The starting design is a 115-residue nanobody that sits against loops, strands and a short helical stretch of a TlpA family protein disulfide reductase from Propionibacteriales. All structures and binding effects described here are computed, and none has been measured.

Target sequence: MSPVRRHAFRRRAAAAAVVAALAPTACSTSGASSTGDKGYIAGDGAVTVFAEAERDPAPMISGDAVGEGRVALADFTGQVTVLNVWGSWCAPCRAEADDLAAAAAALPDTAFVGLNTRDVESAALAFERAQQTPYRSLFDPSGESLLRFYGLVNPASLPSTVVIDSEGRVAALISGPTTKITLVELVHDIGGDDVSS

Starting design: QLQLVESGGGLVQAGGSMRLSCAASRNTGDLSVGWHRQAPGKQRELVAKIIRSKTWYADSVKGRFTISRDNTKNTVYLQMNSLKVEDTAVYYCAAFDQSRLEGYWGQGTQVTVSS

Residues are numbered sequentially along each chain, without an antibody numbering scheme. In the binder's CDR2, K49 hydrogen-bonds to the backbone of target D75 and T77, as well as to Q79, and rests against G78. Binder W56 lies over target G78, S166 and E167, with a hydrogen bond to the last. Binder R52 leans on target P108 and forms a salt bridge with D109, while binder K54 reaches the target backbone at G192. In CDR3, F96 covers target D75 and F76, Q98 meets target F76 and Q79, and L101 lies against target V71 and R136. Framework residue L46 touches target T77. Each round applies its swaps to the best design so far, called the working design, and is judged against it.

The first round combines F96->L and S99->R, and predicted binding is greatly improved. Leucine stays against target F76 but leaves D75. Where serine only grazed target R136, the long arginine reaches the backbone of A104, L107 and T110, whose carbonyls suit its hydrogen-bond donors. Binder I51 also settles against target D109. The two swaps cannot be credited separately, and both enter the working design.

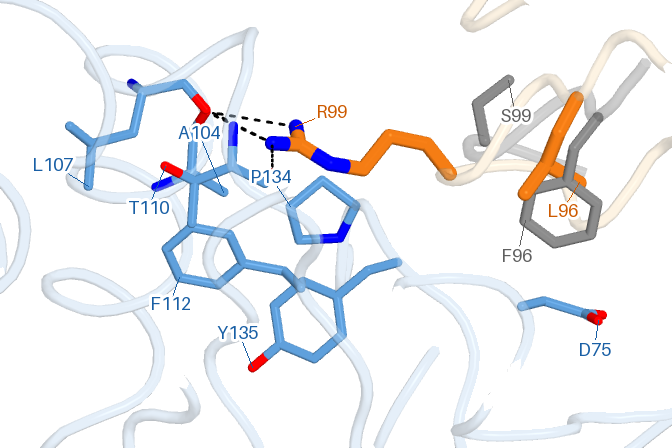
Binder swaps S99->R and F96->L, with old side chains in gray, new ones in orange, and target residues including D75, A104, L107 and T110 in blue. Each close-up shows one of several predicted models, with close polar atoms joined by dashes; the discussion ignores those that don't recur across predictions.

With T28->I, R99->S and E102->D, the design ranks far lower. Serine gives up the arginine's backbone hydrogen bonds and merely brushes target P134 and R136. Binder positions 28 and 102 make no lasting contact before or after, so losing the arginine is the visible explanation, although indirect effects of the other swaps remain possible. The working design is kept.

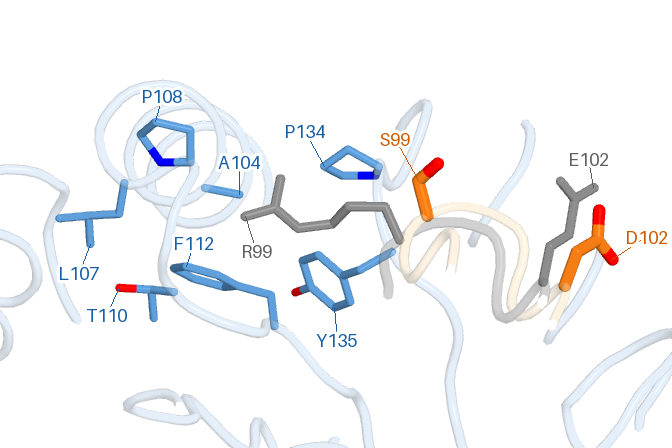
Binder swaps R99->S and E102->D, with target A104, L107, T110 and P134.

The third round pairs I51->L with W56->Y, and predicted affinity decreases. Leucine touches target Q79 and D109 as isoleucine did. Tyrosine covers much the same surface as tryptophan but lacks its hydrogen bonds to target S166 and E167, and binder R52 slips off target P108. The lost bonds plausibly contribute, and neither swap is retained.

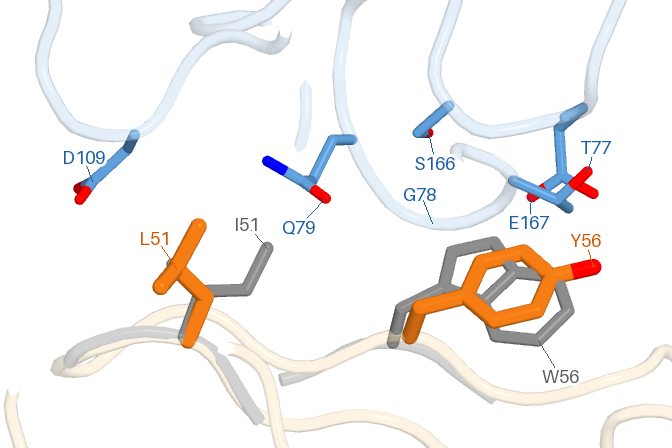
Binder swaps W56->Y and I51->L beside target Q79, D109, S166 and E167.

Together, T28->I, R99->S and G103->K are predicted to boost binding. Glycine had no side chain to offer, whereas lysine lies against target D75 and forms a salt bridge with it. Serine again forfeits the arginine's bonds, but its own backbone now bonds to target R136, and binder L101 gains target G69. Binder I28 stays out of contact. This variant differs from that of the second round only at positions 102 and 103, which points to the salt bridge without isolating it. All three swaps are carried forward.

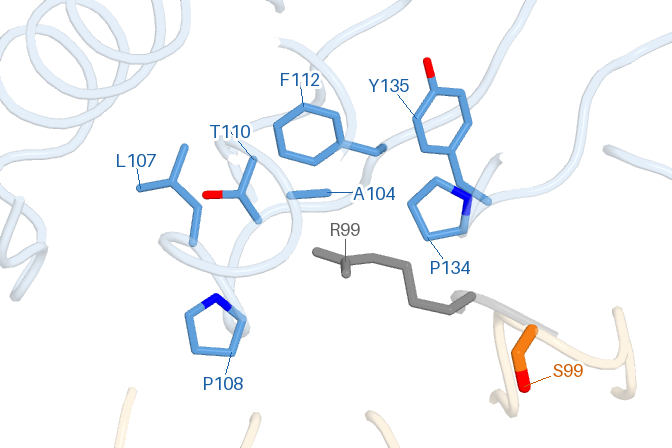
Binder swap R99->S, with target A104, L107, T110 and Y135.

The fifth round introduces K49->T, K54->Y and S99->W, and predicted binding is greatly reduced. The nanobody now sits differently: threonine bonds to the backbone of target A105, tyrosine lies by target D98, Q131 and Q132 where lysine had met D109, and tryptophan rests on target V71, F76, V113 and R136. Losing binder K49's bonds to target D75 and T77 may release the original arrangement. The variant is set aside.

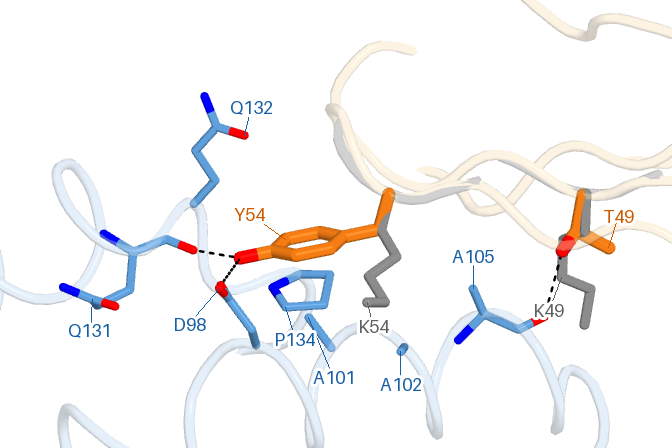
Binder swaps K54->Y and K49->T near target D98, A105, Q131 and Q132, with the old binder laid onto the new pose.

Predicted affinity decreases sharply with L96->F and K103->S. Phenylalanine touches target D75 and F76, as leucine does in the working design. The short, neutral serine loses the salt bridge to D75, however, and binder L101 parts from target G69. The contacts implicate position 103 more than 96, and the working design stands.

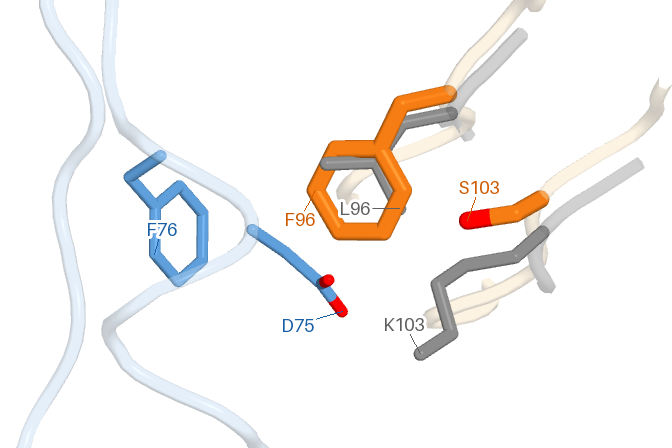
Binder swaps L96->F and K103->S beside target D75 and F76.

The seventh round, R100->M with L101->V, ranks lower. Position 100 only skims target R136 with either side chain. The shorter valine holds target V71 and R136 but no longer reaches G69, and binder S99 loses its backbone bond to R136. These losses may explain the result, though removing the arginine's charge could also matter. Neither swap is kept.

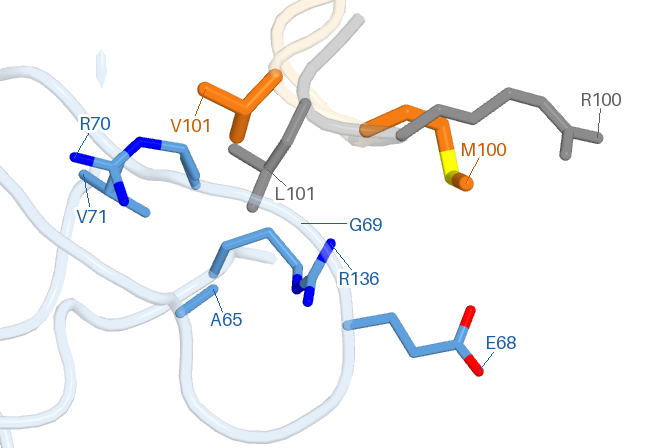
Binder swaps L101->V and R100->M near target G69, V71 and R136.

Combining I28->T, G29->V and K103->S is predicted to diminish binding greatly. Neither CDR1 position engages the target before or after. Serine again removes the salt bridge with target D75, and other parts of CDR3 loosen: Q98 leaves target F76, S99 loses its bond to target R136, and L101 leaves target G69. The lysine may therefore help hold the whole loop in place. The working design stays as it is.

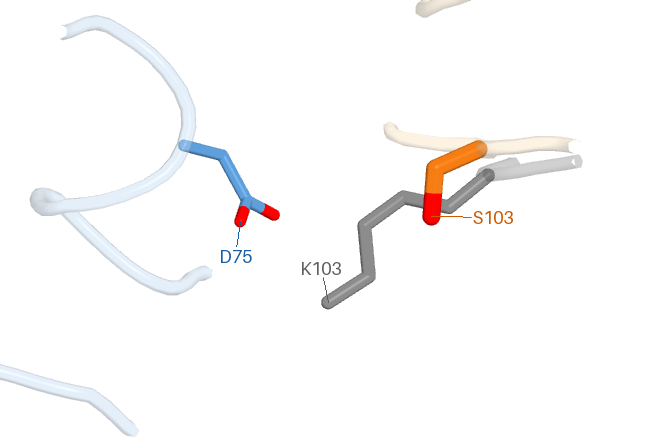
Binder swap K103->S, with target D75.

In the ninth round, W56->T is made alone, and predicted affinity decreases steeply. Tryptophan covered target G78 and E167 and hydrogen-bonded to the glutamate; with threonine, the nanobody cannot be placed reliably. A small side chain probably cannot replace the broad indole ring, which is retained.

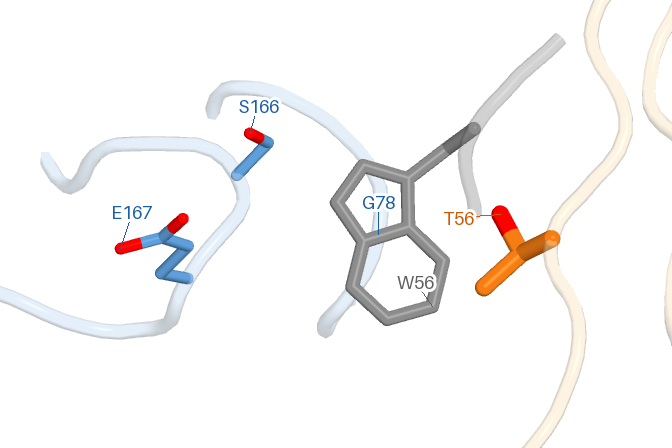
Binder swap W56->T, with target G78, S166 and E167.

Next, S99->W is made alone, and predicted binding is improved. The backbone bond to target R136 survives, and the indole now spreads over P134, Y135 and R136, a surface that serine is too small to cover. Binder K54 also bonds to the backbone of target G192, and binder L101 gains target R70. The added packing is the likely benefit, and the result suggests that the fifth round's decline involved its other swaps. Tryptophan joins the working design.

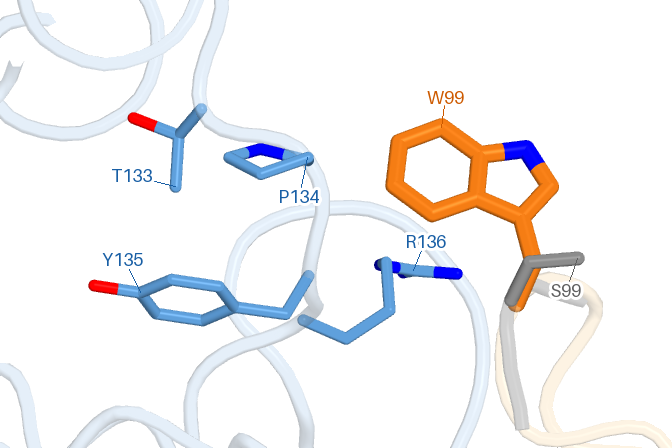
Binder swap S99->W beside target T133, P134, Y135 and R136.

The eleventh round makes K49->Y, and the design ranks far lower. Lysine had donated hydrogen bonds to target Q79 and the backbone of D75 and T77, while the tyrosine variant yields no dependable arrangement. A flexible chain ending in an ammonium group presumably suits this cluster of acceptors as a bulky ring does not. Lysine stays.

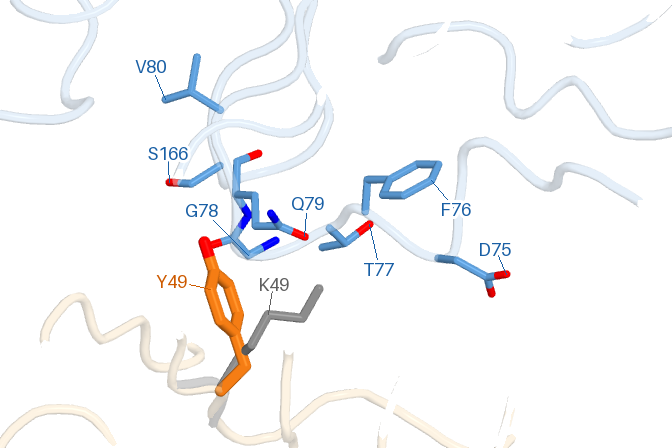
Binder swap K49->Y near target D75, T77, G78 and Q79, with the variant laid onto the earlier design's pose.

After R52->P, predicted binding is essentially unchanged. Proline gives up the contact with target P108 and the salt bridge with D109, and binder L101 leaves target R70. Neighbouring binder S53, however, now hydrogen-bonds to D109 through both backbone and side chain, which may compensate. The swap is not adopted.

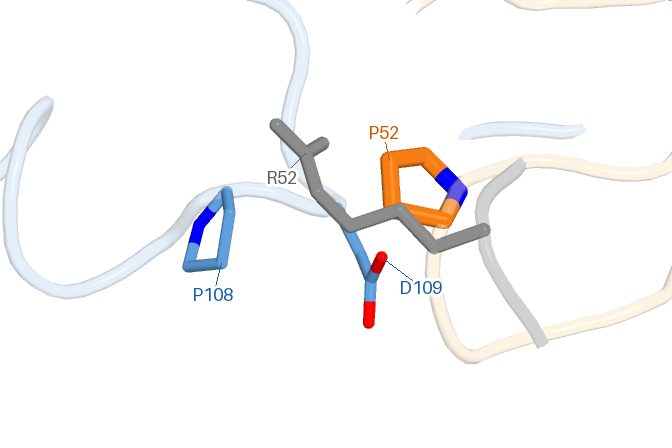
Binder swap R52->P beside target P108 and D109.

The thirteenth round brings together I51->L, W56->Y and W99->S, and predicted binding is reduced. Leucine preserves the contacts with target Q79 and D109, and this time tyrosine keeps a hydrogen bond to target E167. Serine uncovers target P134 and Y135, while binder Q98 trades its bond to the backbone of target F112 for one to Q79. The decline is consistent with undoing the tenth round, although the CDR2 swaps may share in it. None is kept.

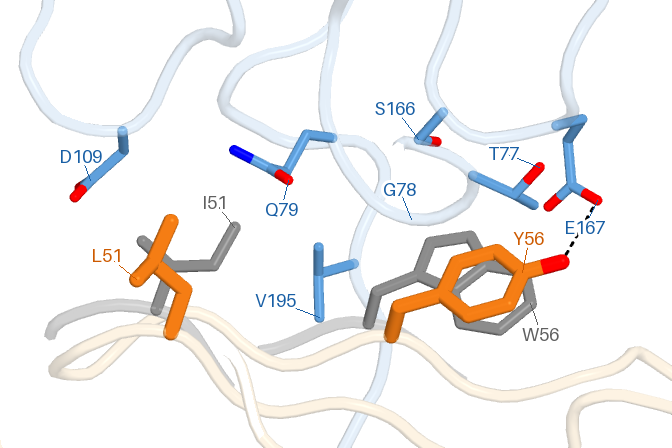
Binder swaps W56->Y and I51->L, with target T77, Q79, D109 and E167.

On its own, I51->Q is predicted to diminish binding. Glutamine hydrogen-bonds to target Q79 but surrenders isoleucine's packing against Q79 and D109, and binder W99 loses its hold on target R136. A polar bond appears to be a poor exchange for aliphatic packing here, and isoleucine remains.

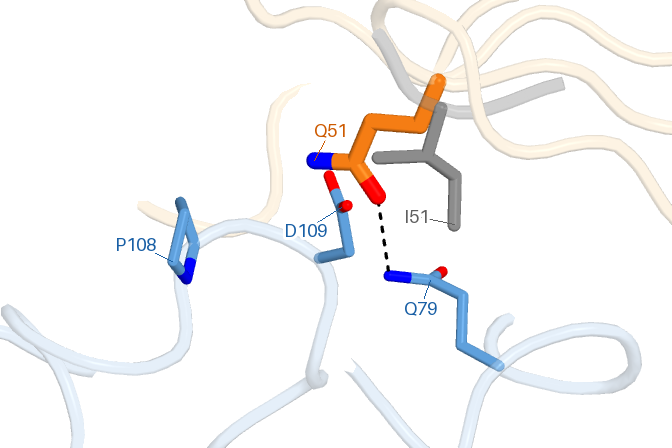
Binder swap I51->Q near target Q79, P108 and D109.

The fifteenth round applies I28->T, W99->S and K103->S, and predicted affinity decreases greatly. Position 28 remains off the interface. The serines give up both the packing on target P134, Y135 and R136 and the salt bridge to D75, and binder L101 again loses target G69. Removing both CDR3 supports probably accounts for the size of the drop, and the variant is discarded.

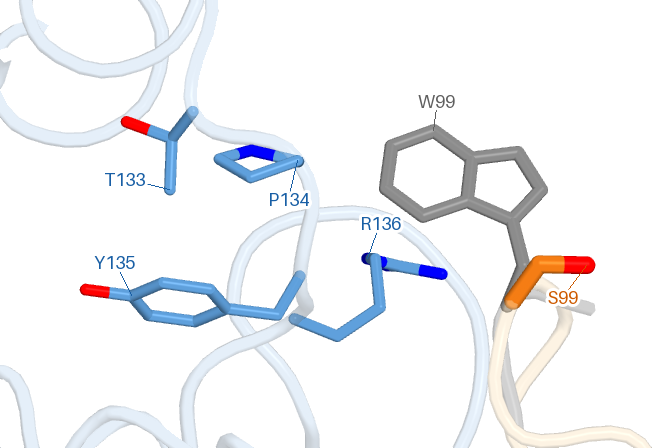
Binder swap W99->S, with target P134, Y135 and R136.

With W56->N, the design ranks far lower. Asparagine still touches target G78 and bonds to S166, but contact with T77 and E167 disappears, as does binder Q98's bond to target F112. Like the threonine result, this suggests that the position needs a broad ring and that hydrogen bonding alone is insufficient. The working design keeps its tryptophan.

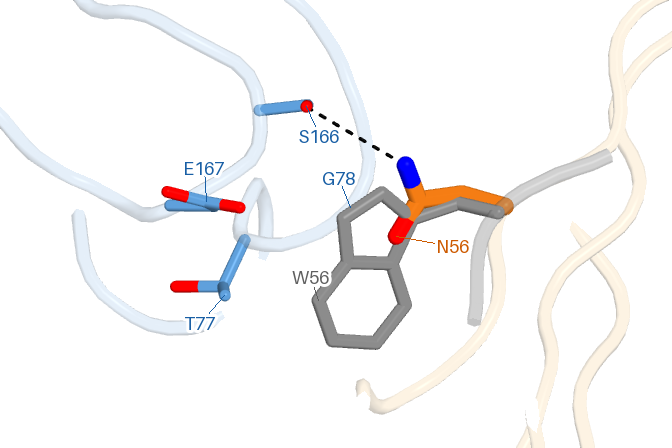
Binder swap W56->N beside target T77, G78, S166 and E167.

Pairing I51->V with L101->V leaves predicted binding about the same. Binder V51 maintains the packing against target Q79 and D109, while V101 keeps target V71 and R136 but loses G69 and R70. Binder Q98 shifts its hydrogen bonding from target F112 to Q79 and T110, perhaps offsetting that loss. Smaller aliphatic side chains seem tolerable in this combination, but neither is carried forward.

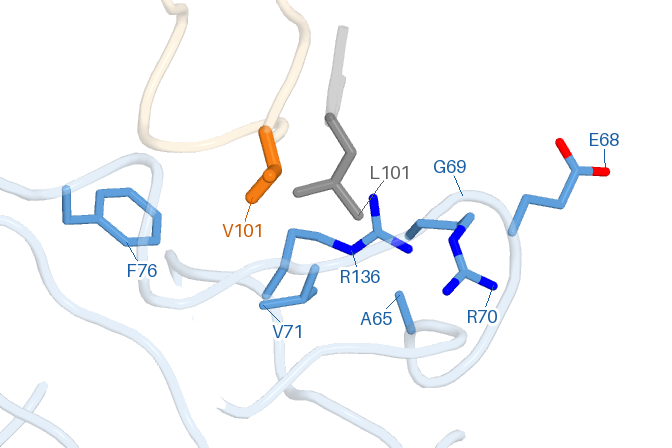
Binder swap L101->V near target G69, R70, V71 and R136.

The eighteenth round makes L101->R, and predicted binding is greatly reduced. Leucine had lain against target G69, R70, V71 and R136; with arginine, no trustworthy placement emerges. A long, positively charged side chain is plausibly ill suited to a spot beside hydrophobic V71 and the target's own arginines. The swap is rejected.

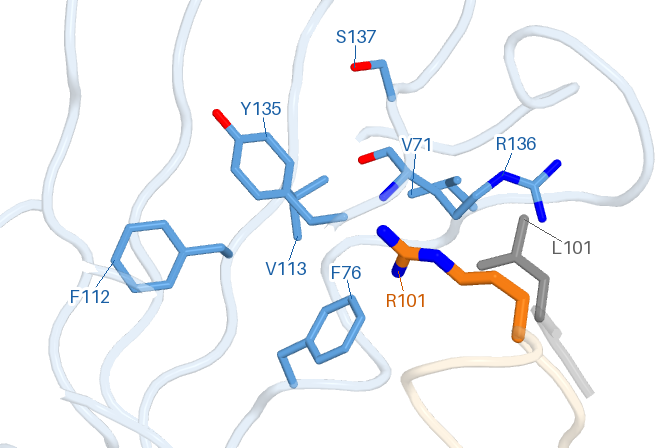
Binder swap L101->R, with target V71, F76, V113 and R136.

The best design overall is the one reached in the tenth round. It carries T28->I, F96->L, S99->W and G103->K, ranks far higher than the start, and has a confidently predicted interface.

Final design: QLQLVESGGGLVQAGGSMRLSCAASRNIGDLSVGWHRQAPGKQRELVAKIIRSKTWYADSVKGRFTISRDNTKNTVYLQMNSLKVEDTAVYYCAALDQWRLEKYWGQGTQVTVSS

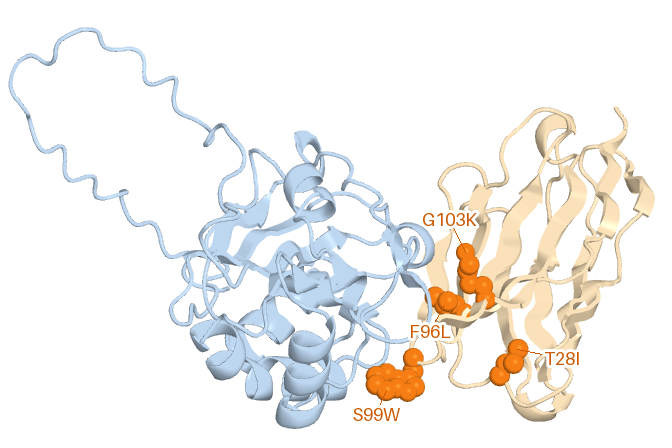
The whole final complex, with the target in pale blue, the binder in pale orange, and side chains that differ from the start as orange spheres.

The predictions favor a binder that holds the target's D75 to Q79 segment with both CDR2 and CDR3. In CDR2, they favor lysine at 49 to bond with the target backbone, tryptophan at 56 to span target T77, G78 and E167, and an aliphatic residue such as isoleucine at 51 against target Q79 and D109. The salt bridge from binder R52 appears dispensable when a neighbour takes over its partner.

In CDR3, the predictions favor tryptophan over serine at 99 to cover target P134 to R136, an aliphatic side chain at 101 against target V71, and lysine at 103 opposite target D75. That lysine is never changed alone, but every round that removes it ranks far lower. Binder L96 fits against target F76, though its separate contribution is unknown, as is that of binder I28, which makes no steady contact. The changes to avoid, by the same predictions, are tyrosine at 49, small polar residues at 56, glutamine at 51, arginine at 101, and combinations that give up the salt bridge to target D75.